The binder covered a patch of a putative acetyltransferase from Flavobacterium, made up of the target's first strand, the loop and helical turn after it, and the end of a neighbouring helix as it ran into another strand. Methionines lay there among charged and polar side chains.

Target sequence: MRMRMATPNDLPEMQKLYVDTIQSVCNADYTPEQIGVWTSSVANTARWEKILREQMVVLAEKNNKIIGYGTLLDDQYIDLFYVHKDHQRQGIAYRILSQIESQAQRAGTRKIWSEVSITAKPFFEKSGFKVLAQQHNLLRGVELINFRMEKTM

The starting minibinder, 70 residues long, met this surface with two helices: SREELEARADREFDDYFRFFLEYMRENPSRRRFYLDQFRLGSELMFNQIGSDHLRRKAERYLAAMEAVIA

In silico complex, binder last:
Amino acid sequence: MRMRMATPNDLPEMQKLYVDTIQSVCNADYTPEQIGVWTSSVANTARWEKILREQMVVLAEKNNKIIGYGTLLDDQYIDLFYVHKDHQRQGIAYRILSQIESQAQRAGTRKIWSEVSITAKPFFEKSGFKVLAQQHNLLRGVELINFRMEKTM
Amino acid sequence: SREELEARADREFDDYFRFFLEYMRENPSRRRFYLDQFRLGSELMFNQIGSDHLRRKAERYLAAMEAVIA
């Protein structure tokens, strides 16, 4: 397993992992309707291209396949954070977060924050993030719950 | 194999350089950000594939990017 920065050539595989992970890992915490709405955002190509231009995008790779990735905006906001279903509980999420935190520390950031799914909340709590608010997001008539969480560096 | 990993890393560096230069041209106000991203990508690679060839290539590319900022 190795870590690297993303390029635009990685976008199709990143988008596939986004959909696959939400559909397989999050189904215990979200309904099929919620998953459908959440994954529908993958089609916004301009958003994905903007992420690469504006955020630090770090990938975990094994056997020439992307098995997880995380992004950091403005050295403080974790926008995307996903690990492949077949690589859960192998320390990959921790390694991705460590790279993000290292960059935030290098930049002098005092607090990093994210909007964390029900599924990912336990991992972020174990990593020292605290829940600031539960959020109820309405997307195309479907309520999606997540949590604004932060960690003091 | 190590040779296969090094060959992939070599091509990845060329892609990094090409895309980050393009980004610097498109958005000059973020030139330092793209330079820092290239540095970070280089550090990640050297932690896993320590090659004199790749290190020298990364140094040449970094110098070229710094020249654009100056």

All structures and binding changes here were computed by a model assessing predicted interfaces, and none was measured. Each round made several replacements in the working design, the best so far, and was compared with it.

Round 1 tried Y16F, Y23D and Q37M. On the first helix, Tyr16 had hydrogen-bonded to the backbone of target Met5 and Tyr23 had rested on target Arg53; on the second, Gln37 had touched target Met56. The set was predicted to be very harmful. Phe16 still packed but had no hydroxyl to bond with, and binder Glu26 lost its salt bridge to Arg53. These losses may have outweighed Met37's added contact with Met5.

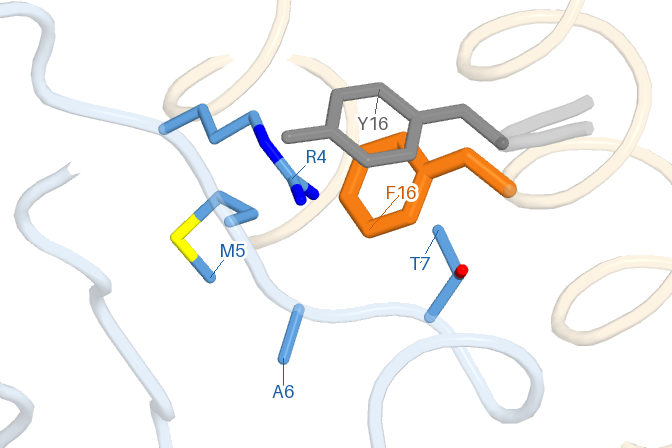
Y16F beside target Met5 and Thr7, with the old side chain gray, the new one orange and target residues blue. Each close-up shows one of several predicted models, with close polar atoms joined by dashes; the discussion ignores those that don't recur across predictions.

Round 2 paired F19M with R30Q. Phe19 had lain across target Thr7, Pro8 and Asn9, and Arg30, in the connecting loop, against target Glu54. The prediction was again very harmful. Met19 missed Asn9, Gln30 left Glu54, and nearby polar bonds disappeared. Removing a positive charge beside that glutamate plausibly contributed.

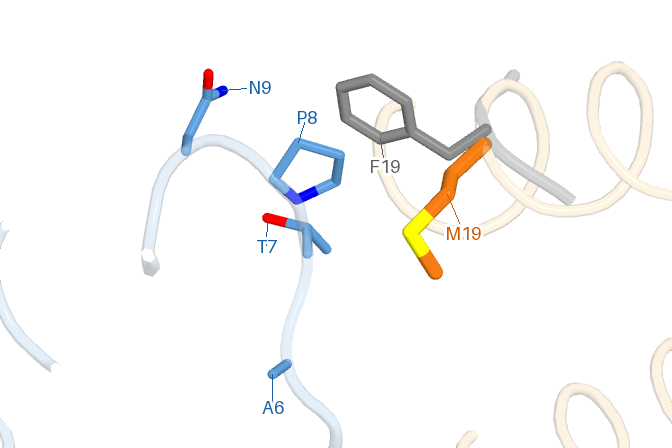
F19M near target Thr7, Pro8 and Asn9.

In round 3, N27D and N47E changed a loop residue and a second-helix residue, neither in steady contact with the target. The pair was predicted to be helpful and entered the working design. Neither new side chain made steady contact either, so the contacts did not explain the gain. Added negative charge might have suited this arginine-bearing surface at a distance.

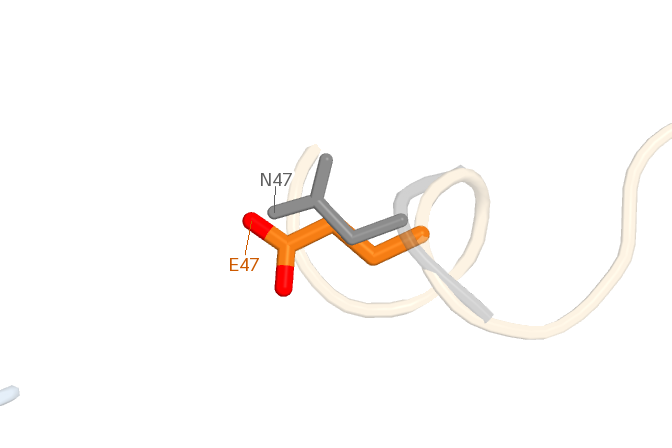
N47E, with no target residue close enough to draw.

Round 4 brought F20Y, G41A and F46L. Gly41, on the second helix, had only grazed target Met5, and neither phenylalanine had a steady partner. Predicted to be helpful, all three were carried forward. Ala41 packed on Met5, Tyr20 brushed target Met5 and Ala6, and Leu46 remained out of contact. Binder Gln37 and Gln48 also gained hydrogen bonds to the target backbone. Alanine favors helices and may have filled a small gap, though its share of the credit was not isolated.

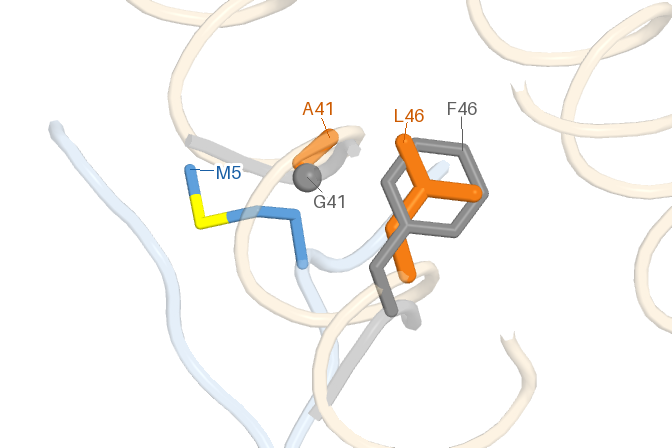
G41A and F46L, with target Met5.

Round 5 combined D15E, Y16R and Y23W. Asp15 had hydrogen-bonded to target Asn9, Tyr16 to the Met5 backbone, and Tyr23 had leaned on target Arg53. The changes were predicted to be harmless, but without a gain they were not kept. Glu15 preserved its bond, Arg16 bonded to the target backbone at Met5 and Ala6, and Trp23 spread over target Pro8, Leu52 and Arg53. Each apparently took over its predecessor's job.

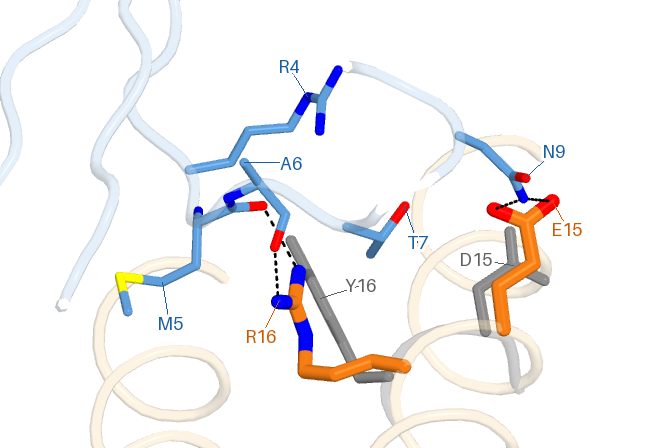
Y16R and D15E near target Met5, Ala6, Thr7 and Asn9.

Round 6 tested F19L, Y34D and L35R. Phe19 had covered target Thr7 through Asn9, and Tyr34, on the second helix, had packed on target Arg53 while bonding to its backbone. Leu35 had no steady contact. This combination was predicted to be harmful. Leu19 fell short of Asn9, Arg35 found no partner, and Asp34 formed a salt bridge with Arg53, probably a poor trade for tyrosine's packing and backbone bond.

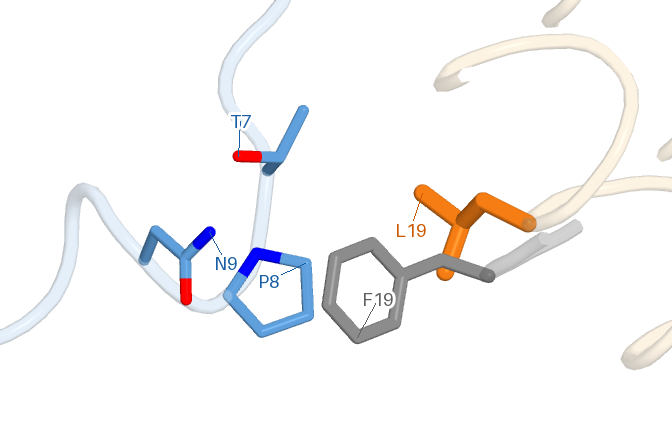
F19L beside target Thr7, Pro8 and Asn9.

In round 7, D15T and F19W altered the two residues touching target Asn9, while Q37K replaced a glutamine that bonded to the backbone of target Gln55 and packed on Met56. A very harmful effect was predicted. Thr15 shifted to target Thr7, and Trp19 held only Pro8. Lys37 bonded to the target backbone at Leu52 and Gln55 but brought its charge against Met5. A poorly fitting indole or a partly buried charge could have been responsible.

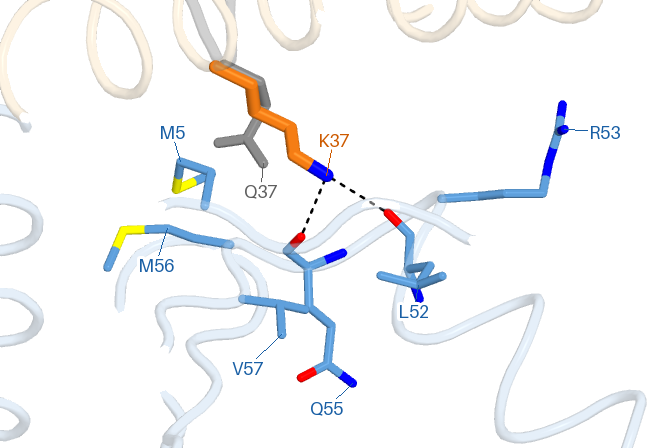
Q37K among target Met5, Leu52, Gln55 and Met56.

Round 8 made E12F and L40D. Glu12, on the first helix, had formed salt bridges with target Arg2 and Arg4; Leu40, on the second, had packed on target Met5 and Met56. The exchange was predicted to be harmful. Phe12 packed on target Arg4, Met5 and Thr7 but could not pair charges, and Asp40 scarcely reached the target. Both replacements seemed mismatched, putting a hydrocarbon by arginines and an acid by methionines.

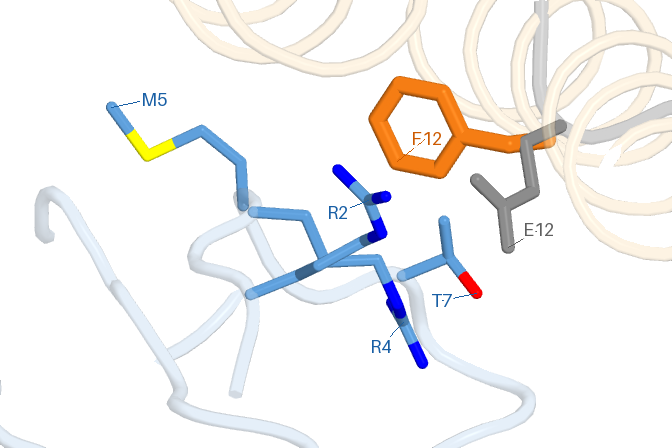
E12F near target Arg2, Arg4, Met5 and Thr7.

Round 9 applied D15G and F19L, again at the residues touching target Asn9. Together they were predicted to be harmless, and the working design stayed unchanged. Gly15 made no steady contact, Leu19 kept target Thr7 and Pro8, and binder Glu12 lost its bridge to target Arg4. The Asn9 contacts therefore looked dispensable, and suspicion for round 6 shifted toward Y34D and L35R.

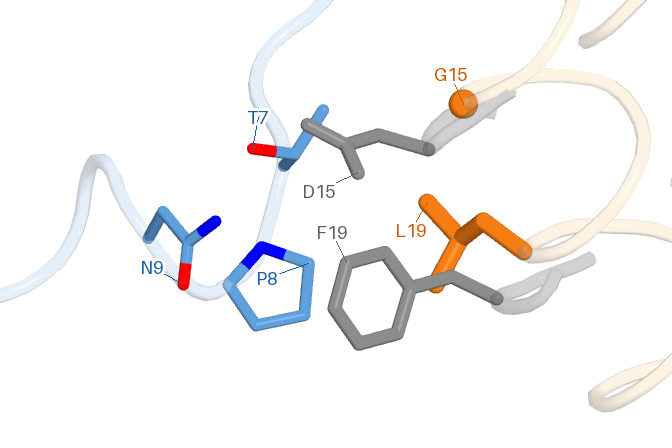
F19L and D15G beside target Thr7, Pro8 and Asn9.

Round 10 introduced Y23Q, Y34M and A41L. Both tyrosines had packed on target Arg53, and Ala41 on target Met5. The trio was predicted to be very harmful. Gln23 hardly met Arg53, Met34 packed there without the backbone bond, and Leu41 still touched Met5. Aromatic faces suit arginine's flat charged group, so losing both probably mattered, although leucine may also have crowded the interface.

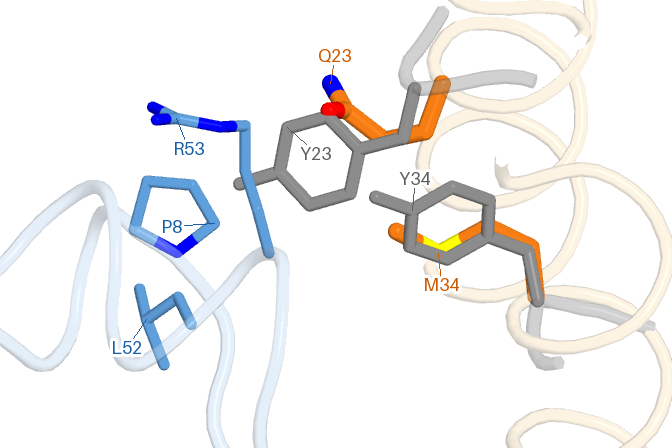
Y23Q and Y34M near target Leu52 and Arg53.

Round 11 comprised Y20D, R30Q and L44E. Tyr20 had skimmed target Met5 and Ala6, Arg30 had formed a salt bridge with target Glu54, and Leu44 had packed on target Arg4 and Met5. The predicted effect was very harmful. The complex could not be modelled with confidence, leaving the new contacts unknown. Two acids near Met5 and the loss of Arg30's charge were plausible causes.

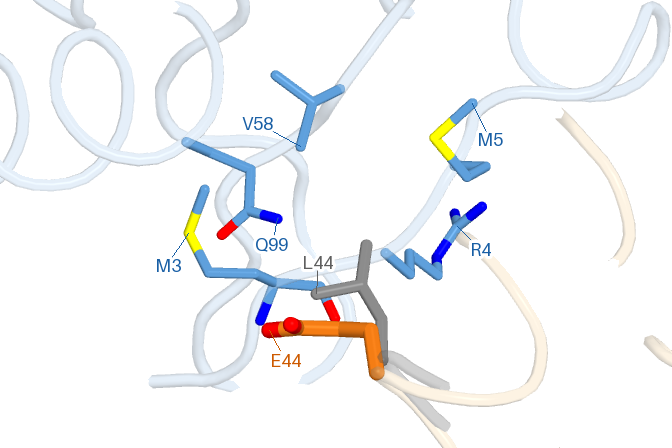
L44E, laid onto the earlier design's pose, near target Met3, Arg4 and Met5.

Round 12 joined D15G to Y34T, replacing the side chains that bonded to target Asn9 and the Arg53 backbone. This pair, too, was predicted to be very harmful. Neither new residue kept steady contact. Because D15G had been tolerated in round 9, the likelier cause was threonine, short and less suited to a helix.

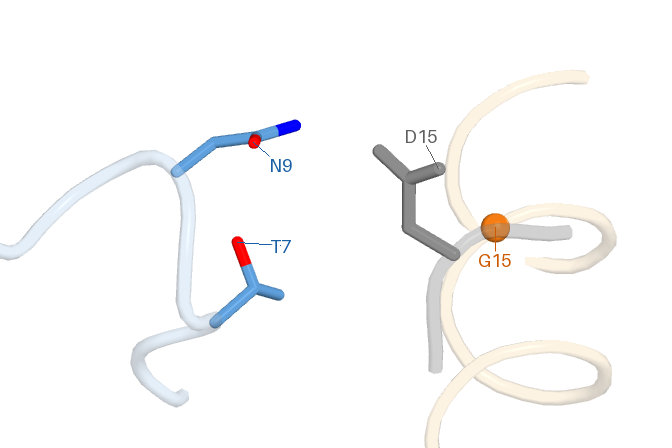
D15G near target Thr7 and Asn9.

Round 13 examined Y20W and Q48E. Tyr20 had lightly touched target Met5 and Ala6, while Gln48, on the second helix, had packed on target Arg2 and bonded to the Met3 backbone. The replacements were predicted to be harmless and were not adopted. Trp20 packed on Met5, and Glu48 stayed on Arg2 without the backbone bond. Added packing may have offset that loss, or the bond may have mattered little.

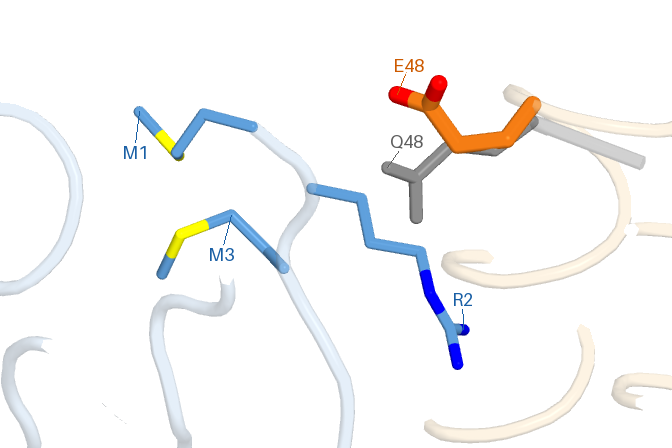
Q48E beside target Met1, Arg2 and Met3.

In round 14 came F19M, M45Y and Q48W. Phe19 had spanned target Thr7 through Asn9, Gln48 had met target Arg2 and Met3, and Met45 had lacked a steady partner. The prediction was harmless, leaving the working design in place. Met19 held only Thr7, while Tyr45 hydrogen-bonded to Arg2 and Trp48 packed on it. Either these contacts compensated, or R30Q had been the larger problem in round 2.

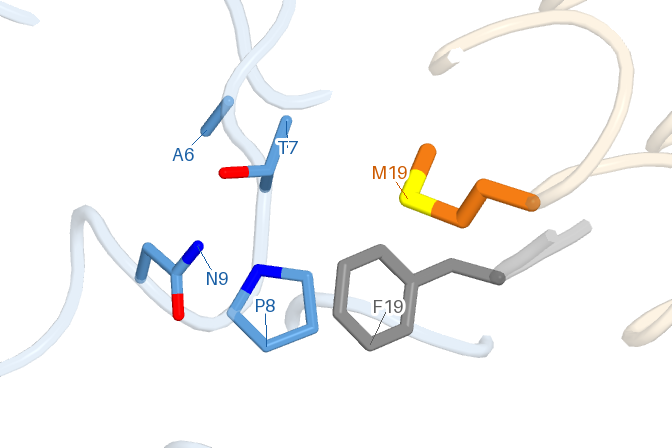
F19M near target Ala6, Thr7, Pro8 and Asn9.

Round 15 used R8L and F33H at opposite ends of the interface. Arg8 had formed a salt bridge with target Glu61 and a hydrogen bond with target Asn64; Phe33 had packed on target Glu54 and Gln55. The two were predicted to be harmful. Leu8 and His33 made only glancing contacts. Losing both holds presumably cost more than was gained by moving a positive charge away from target Arg2 and Arg4.

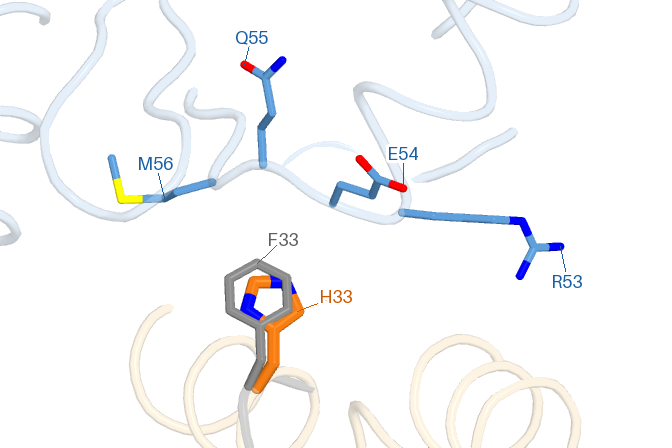
F33H near target Arg53, Glu54, Gln55 and Met56.

Round 16 made Y16P and Y34H, replacing the tyrosines that bonded to the target backbone at Met5 and Arg53. A harmful result was predicted. His34 kept both packing and bond, whereas Pro16 touched only target Thr7. Proline, which disrupts helices and could not supply the Met5 bond, was the more likely source of the loss.

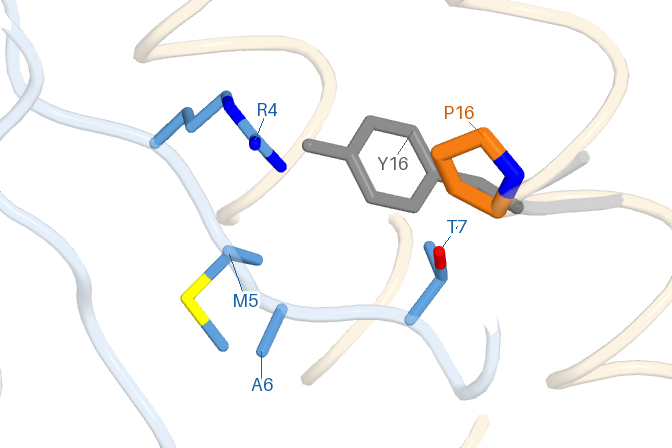
Y16P beside target Met5, Ala6 and Thr7.

The best design overall came from round 4. It carried F20Y, N27D, G41A, F46L and N47E, and was predicted to bind far better than the start, with a confidently modelled interface.

Its sequence: SREELEARADREFDDYFRFYLEYMREDPSRRRFYLDQFRLASELMLEQIGSDHLRRKAERYLAAMEAVIA

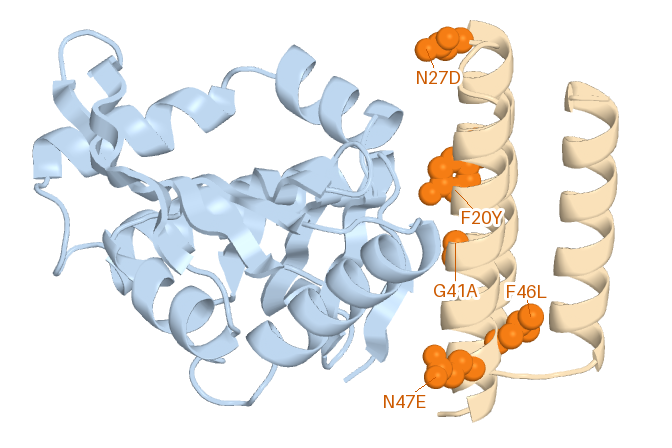
The final complex, with the target pale blue, the binder pale orange and the side chains changed from the start as orange spheres.

Although no replacement was tested alone, the predictions favored a nonpolar cover for target Met5 from binder Leu40, Ala41 and Leu44, with a long hydrogen-bond donor, tyrosine or arginine, at position 16. Around target Arg53 they favored a large aromatic at 23 and tyrosine at 34, with Phe33 alongside. They also favored matched charges: binder Arg8 with target Glu61, Glu12 with the target's Arg2 and Arg4, and Arg30 with target Glu54. Binder positions 15, 19 and 48 tolerated some variation, and acids at 27 and 47 accompanied a predicted gain. The changes to avoid appeared to be acids near target Met5, proline within the first helix, and loss of the aromatic rings around Arg53.